# Tuning a nanobody against a universal stress protein

The target is a universal stress protein from Planctomycetales, possibly just one domain of it: MGLIQKVLVPTDFSTNADKALEFAMTLAASCQASLHLLYVDDDPLLNSPTTSEDFRAKFEDRMASTLASLLDDEHRRSLRTEYAVARGDAAMEIVDYAAEHEIDLIVVGTKGRSSIADILLGSVANKVVHKAKCPVVTVRP

The starting binder is a nanobody (VHH): EVQLVESGGGVVQPGGSLRLSCVASRIDLRLKFTAWYRQTPGNQRDWLATIMDDGSKAYADSVKGRFTVSRDNAKNTVYLQMNSLRPEDTALYYCRDFELAYWGQGTLVTVSS

Modelled complex:
Amino acid sequence: MGLIQKVLVPTDFSTNADKALEFAMTLAASCQASLHLLYVDDDPLLNSPTTSEDFRAKFEDRMASTLASLLDDEHRRSLRTEYAVARGDAAMEIVDYAAEHEIDLIVVGTKGRSSIADILLGSVANKVVHKAKCPVVTVRP
Amino acid sequence: EVQLVESGGGVVQPGGSLRLSCVASRIDLRLKFTAWYRQTPGNQRDWLATIMDDGSKAYADSVKGRFTVSRDNAKNTVYLQMNSLRPEDTALYYCRDFELAYWGQGTLVTVSS
Repeated sequence: MGLIQKVLVPTDFSTNADKALEFAMTLAASCQASLHLLYVDDDPLLNSPTTSEDFRAKFEDRMASTLASLLDDEHRRSLRTEYAVARGDAAMEIVDYAAEHEIDLIVVGTKGRSSIADILLGSVANKVVHKAKCPVVTVRP
Repeated sequence: EVQLVESGGGVVQPGGSLRLSCVASRIDLRLKFTAWYRQTPGNQRDWLATIMDDGSKAYADSVKGRFTVSRDNAKNTVYLQMNSLRPEDTALYYCRDFELAYWGQGTLVTVSS
């Protein structure tokens, strides 16, 4: 059984994403694995040709800081954590990140924003499960 | 759950002005990166302006000089002041905070003579 060394948890800052993060932090601690937090801006803002590079850099820096704030001080000190911000299609950016960084496990929430009672997987999670080359854990709320 | 609600749309003549408001529907909102978009039928949403919590602002070239984004922290509100409106500005206008993964219903702006 290979040891999990790198865990990716994409987040959209929803409560479902928070549950996935909680699971991923516990798992990474248990496996002594690094934790990668990823936010994907899938809106046209960062992809618009009219958005200045200065603003994009500020936005990415602030989003990385917001990602870092999701961990409490204990986990921040005890886990090796990487923070990343990407632009584009959320599912594809998650899959590409996982391949590029040799992620061993992706942990996603089943839905981004809550309100869907009986739907098993939201569209991003479904695409990630379908396309990822590594195991994917889906976390229910 | 926190949602942003747009208001202030209406009908205005070319050259006129409107101010749109983006207000949290819940009290415990911390607006960090609020952006304004607009959408015409059959097209994707076009980014217009963004304001960050430190007051930094960015504008699309199509509205620079005519539109101004601002924030009133006491009212938990972000504004879009639209001046020198043109018929091409007719659209459904949305605000979004990038920490909230939700689009509201928008507020309609119609510029016609």

The site is largely helical. It combines the target's hydrophobic L45, L46, F55, F59 and M63 with its charged K58 and R62, and extends to loop residues D12, F13, S14 and D43. Residues are numbered sequentially along each chain, not by an antibody scheme.

All structures and binding outcomes here come from computation, not measurement. Each mutant is made from, and compared with, the best design so far, called the incumbent.

## F33Y, D53E and R96K

Q: Binder F33 (CDR1) rests on target F59, R62 and M63. Binder D53 (CDR2) and R96 (CDR3) form salt bridges with target R62 and D43, respectively. Are F33Y, D53E and R96K together deleterious to binding?

A: Yes, they are predicted to be deleterious, and no reliable pose emerges. Both charges survive, but altered reach or the added hydroxyl may spoil the fit.

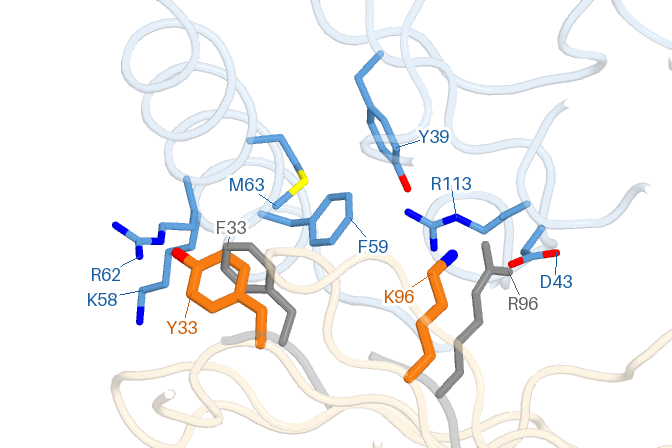
F33Y and R96K near target D43, F59, R62 and M63, with old side chains gray, new ones orange and target residues blue. Dashes in these pictures mark polar contacts in a single prediction; the discussion ignores those that don't recur across predictions.

## F33R, S56G and A58T

Q: Binder F33 covers target F59, R62 and M63. In CDR2, S56 hydrogen-bonds to target K58 and A58 touches target F55. Any binding penalty from F33R, S56G and A58T?

A: Yes, a large predicted penalty, with no dependable pose. An arginine facing hydrophobic residues and another arginine is a plausible culprit, though it is not tested alone.

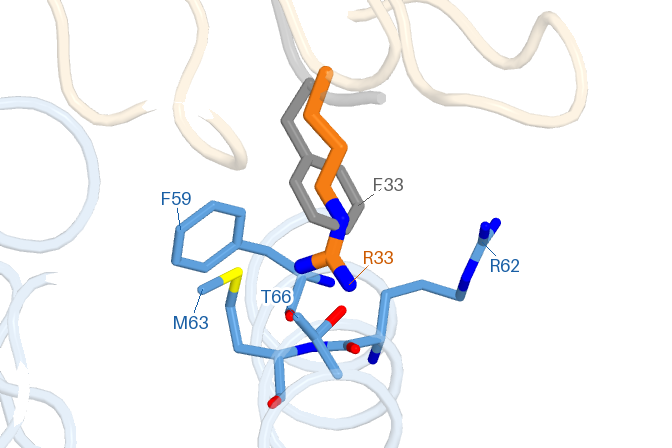
F33R laid onto the earlier design's pose, beside target F59, R62 and M63.

## M52L and L100R

Q: Binder M52 (CDR2) lies against target F55 and K58, while L100 (CDR3) has no stable contact. Are M52L and L100R likely to hurt the interaction?

A: No, they are predicted to help, and this mutant becomes the incumbent. The pose shifts: L52 also reaches target F59, and R100 hydrogen-bonds to the backbone of target F13. Binder W47 gains target L46, while binder F98 leaves target L45. Fuller packing, the new polar anchor or both could be responsible.

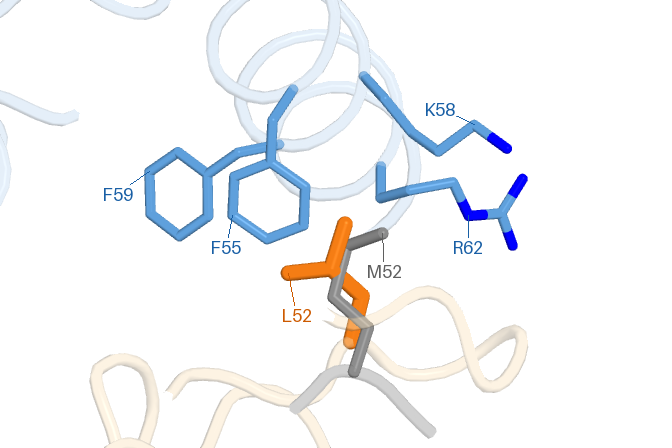
M52L among target F55, K58, F59 and R62.

## F98I

Q: Binder F98 (CDR3) nestles against target D43, L46 and F59 and makes a backbone hydrogen bond with target Y39. Could F98I weaken the interaction?

A: Yes, it is expected to weaken it greatly, and the binder cannot be placed with confidence. Hydrophobicity alone seems insufficient: a branched side chain probably cannot fill the space of a flat ring.

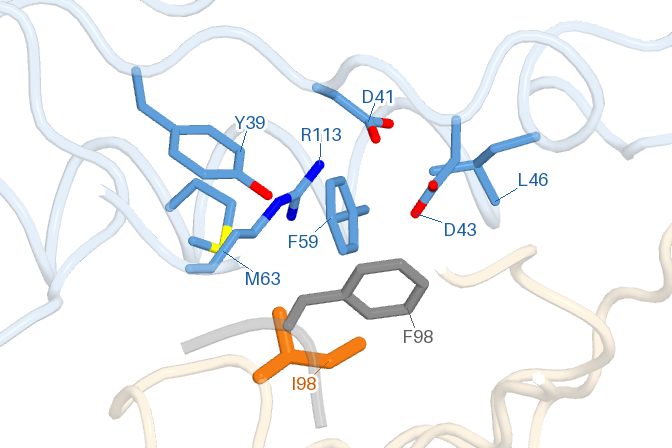
F98I near target Y39, D43, L46 and F59.

## T34V, E99D and A101N

Q: Binder T34 (CDR1) has no lasting contact. In CDR3, E99 touches target F13 and T66 and makes a backbone hydrogen bond with target R113, which A101 grazes. Is the T34V, E99D, A101N mutant better, worse or a tie?

A: Worse, by prediction. In a shifted pose, D99 pairs with target R62, and N101 bonds to the backbone of target D12 and touches target F13. V34 still makes no steady contact. Binder F33, W47 and L52 lose target M63, L46 and F59, respectively, but the contacts alone do not settle the cause.

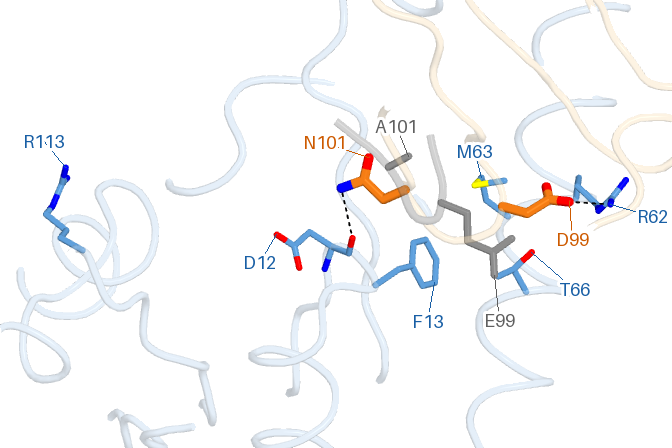
E99D and A101N near target D12, F13, R62 and T66.

## F98Y

Q: Binder F98 still contacts target Y39, D43, L46 and F59. Does F98Y enhance binding?

A: No, it reduces predicted binding. Y98 touches only target M63, giving up the earlier contacts. The hydroxyl probably fits poorly where the plain ring sat.

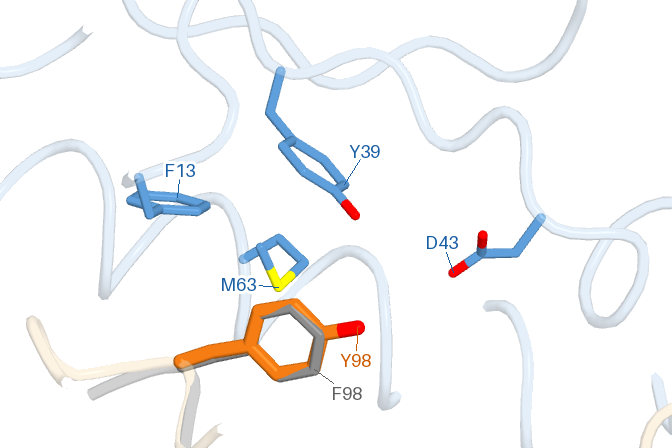
F98Y near target F13, Y39, D43 and M63, with the old binder laid onto the new pose.

## K32R, E99D and A101N

Q: Binder K32 (CDR1) has no persistent contact, E99 meets target F13, T66 and R113, and A101 skims that same R113. Are K32R, E99D and A101N deleterious to binding?

A: No, they are predicted to be advantageous, giving a new incumbent. The pose shifts, and D99 forms a salt bridge with target R62, to which binder L31 adds a backbone hydrogen bond. N101 bonds to the backbone of target D12 and rests on target F13 and S14.

The T34V mutant made much the same gains and suffered the same packing losses, yet fared worse. K32R may help, T34V may harm, or both. R32 only brushes target R62, so contacts leave the difference unexplained.

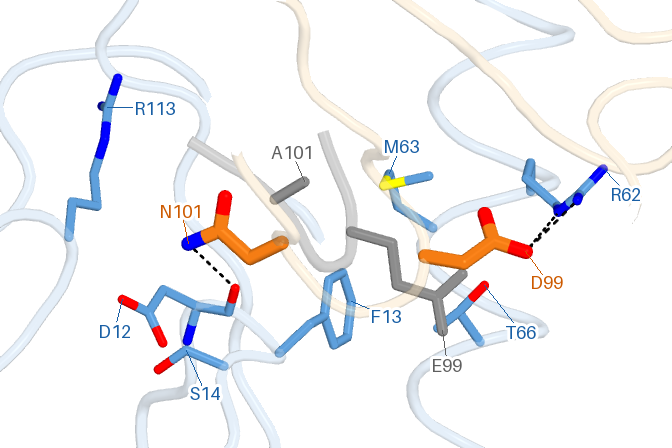
E99D and A101N beside target D12, F13, S14 and R62.

## K57T

Q: Binder K57 (CDR2) makes only glancing contact with target F55. Any binding penalty from K57T?

A: None is predicted, and no bonus either, so the incumbent stays. T57 is just as peripheral, which probably explains the tolerance.

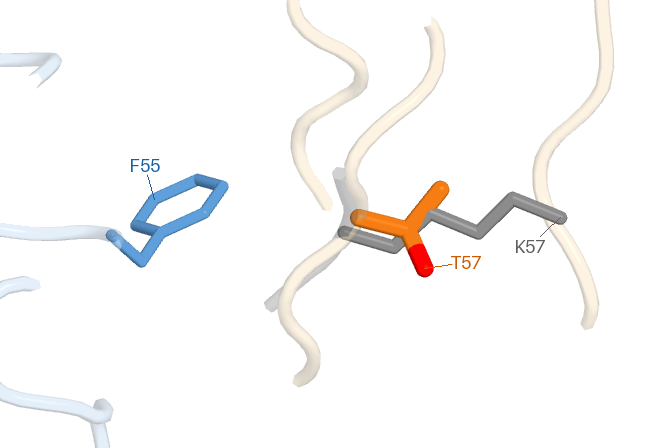
K57T next to target F55.

## D99Y

Q: Binder D99 forms a salt bridge with target R62. Would you expect D99Y to hurt the interaction?

A: Yes, it likely hurts it badly. Y99 leans on target T66, the bridge disappears, and binder L31 and N101 lose their hydrogen bonds to target R62 and D12. Binder D54 pairs with R62 instead and some packing returns, without compensating. The aspartate appears to support a wider polar network.

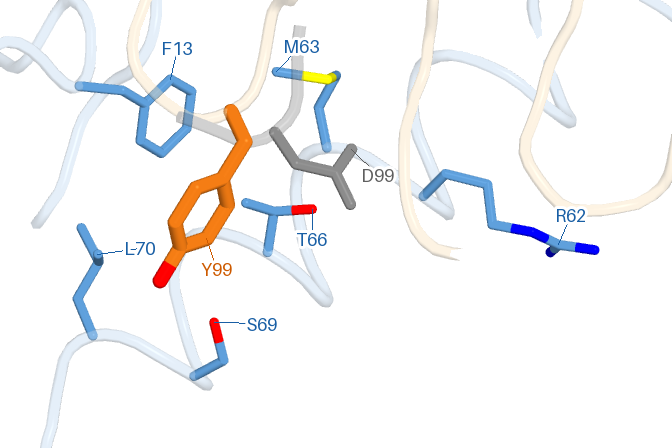
D99Y near target F13, R62, M63 and T66.

## K57W, R100A and N101S

Q: Binder K57 grazes target F55. R100 bonds to the backbone of target F13 and pairs with target D18, while N101 engages target D12, F13 and S14. Could K57W, R100A and N101S weaken the interaction?

A: Yes, a severe weakening is predicted, with no trustworthy pose. Shortening both CDR3 side chains probably releases the target's loop, although the bulky tryptophan may contribute.

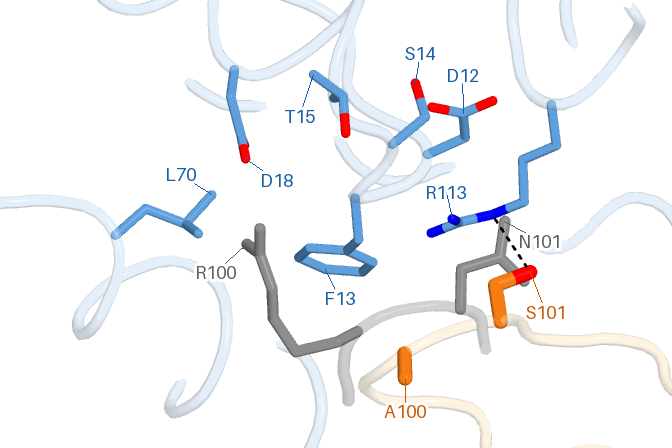
R100A and N101S near target D12, F13, S14 and D18.

## S56T

Q: Binder S56 touches target F55 and hydrogen-bonds to target K58. How would you tag S56T: better, worse or tie?

A: A predicted tie, leaving the incumbent in place. T56 loses the F55 contact but keeps the hydrogen bond, as its hydroxyl would allow.

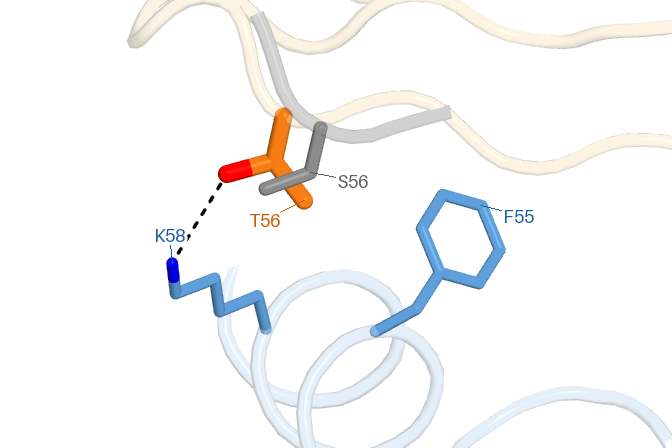
S56T beside target F55 and K58.

## D53K and D54Y

Q: In CDR2, binder D53 and D54 form salt bridges with target R62 and K58, respectively. Do D53K and D54Y enhance binding?

A: No, predicted binding falls sharply and no convincing pose remains. Two acids are removed and a positive charge is added opposite a positive surface, so repulsion is a likely factor.

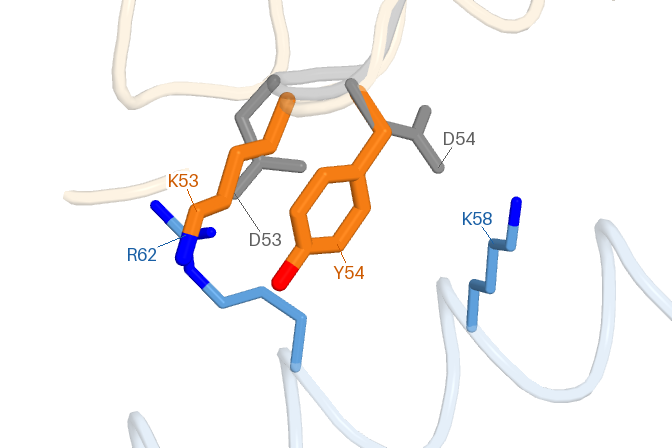
D53K and D54Y laid onto the earlier design's pose, near target K58 and R62.

## F33V

Q: Binder F33 now rests on target F59 and R62. Is F33V deleterious to binding?

A: No, it is predicted to be advantageous and joins the incumbent. V33 keeps both contacts and adds target M63. Binder D46, W47 and L52 gain target L45, L46 and F59, respectively, although binder Y37 loses target D43 and binder D54 loses target K58. The smaller side chain probably lets the surfaces settle closer together.

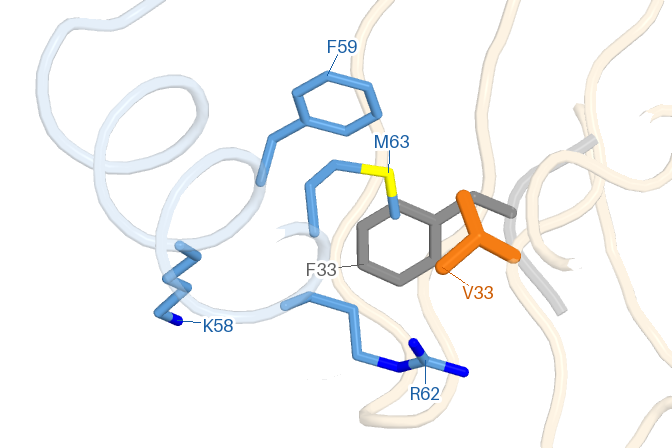
F33V against target F59, R62 and M63.

## S56N

Q: Binder S56 retains its contact with target F55 and hydrogen bond to target K58. Any binding penalty from S56N?

A: Neither penalty nor bonus is predicted, and the serine stays. N56 touches both residues without the hydrogen bond, suggesting that this bond is dispensable.

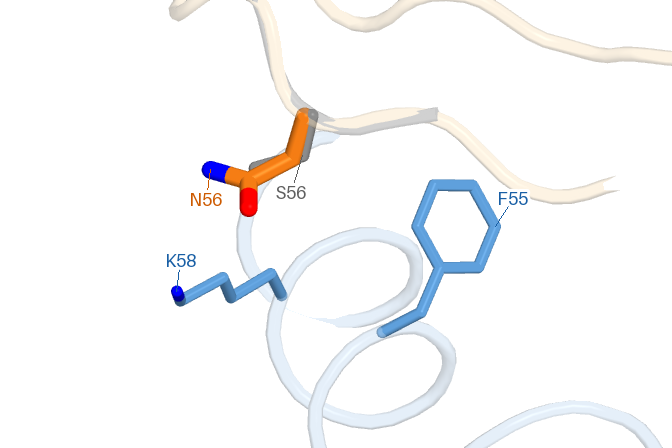
S56N near target F55 and K58.

## L31V, D53F and D99S

Q: Three binder residues converge on target R62: L31 (CDR1) through a backbone hydrogen bond, D53 and D99 through salt bridges. D99 also bonds to target T66. Are L31V, D53F and D99S likely to hurt the interaction?

A: Yes, they are expected to hurt it greatly. V31 keeps the backbone bond, but F53 merely leans on R62, and S99 hardly reaches target F13 and T66. Binder R96 also ends up near the like-charged target R113. Losing both bridges is the likeliest cause.

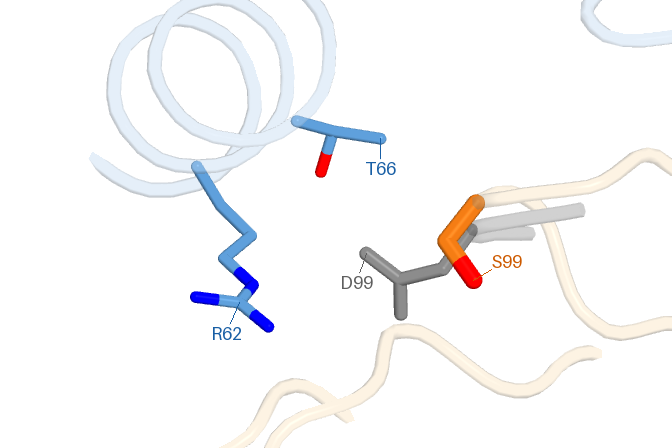
D99S near target R62 and T66.

## S56Y

Q: Binder S56 sits against target F55 and bonds to target K58. Could S56Y weaken the interaction?

A: Unlikely; predicted binding stays similar and the incumbent stands. Y56 lies along target D54, F55 and K58, hydrogen-bonding to that aspartate. Meanwhile, binder L52 loses target F59 and binder K64 loses its bond to target T50. Gains and losses may cancel.

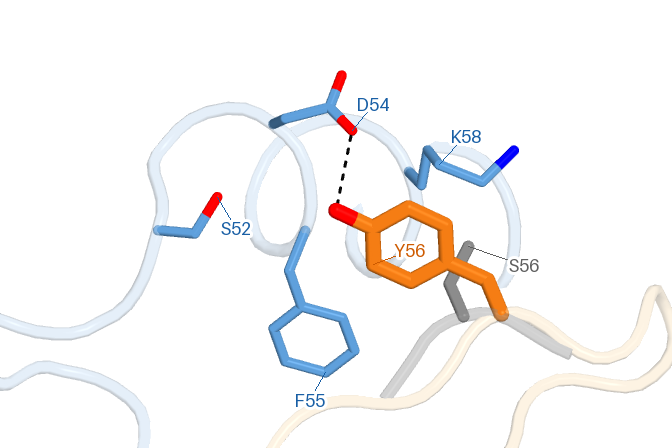
S56Y beside target D54, F55 and K58.

## L31Q, V33I and A58F

Q: Binder L31 makes a backbone hydrogen bond with target R62, V33 touches target F59, R62 and M63, and A58 meets target F55. Is the L31Q, V33I, A58F mutant better, worse or a tie?

A: Far worse, by prediction. Q31 keeps the backbone bond and F58 still meets F55, but I33 loses M63. Binder L52 and S56 also lose their packing against target F59 and F55, respectively. Extra bulk may wedge the surfaces apart, though no single mutation can be blamed.

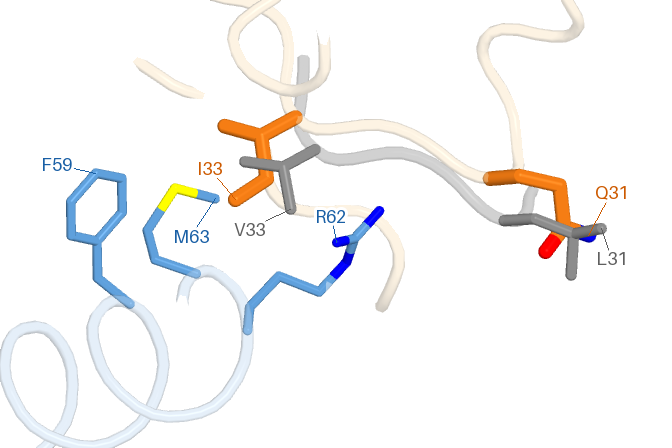
L31Q and V33I near target F59, R62 and M63.

## The final design

The best design carries K32R, F33V, M52L, E99D, L100R and A101N. It is predicted to bind far better than the start, with a confidently modelled interface.

Its sequence is: EVQLVESGGGVVQPGGSLRLSCVASRIDLRLRVTAWYRQTPGNQRDWLATILDDGSKAYADSVKGRFTVSRDNAKNTVYLQMNSLRPEDTALYYCRDFDRNYWGQGTLVTVSS

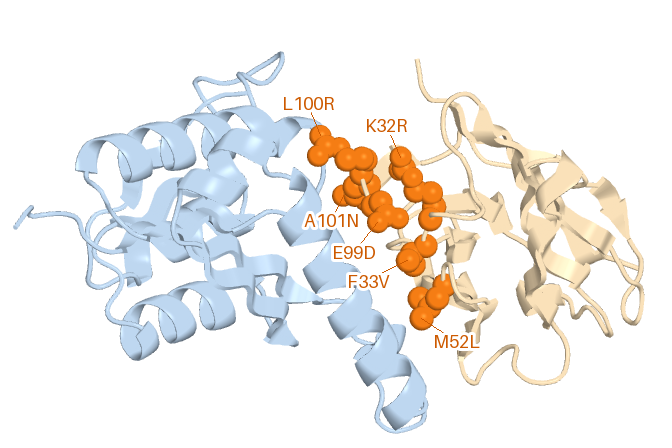
The whole final complex, with the target pale blue, the binder pale orange and side chains that differ from the start as orange spheres.

## What this target wants

The predictions favor close, uncrowded packing on target F55, F59 and M63, supplied by binder V33, L52, A58 and F98. Valine outperforms phenylalanine at 33, whereas 98 prefers phenylalanine to isoleucine or tyrosine. Framework residue W47 extends this packing to target L45 and L46.

They also favor acids around target R62, with aspartates at binder 53 and 99. Next door, binder R100 pairs with target D18 and N101 bonds to the backbone of target D12, although neither is tested alone.

Binder 56 accepts serine, threonine, asparagine or tyrosine, and 57 accepts lysine or threonine, with no predicted gain. The changes the predictions disfavor are removing the acids facing target R62, placing positive charge opposite it, trimming binder 100 and 101 together, and crowding the hydrophobic patch.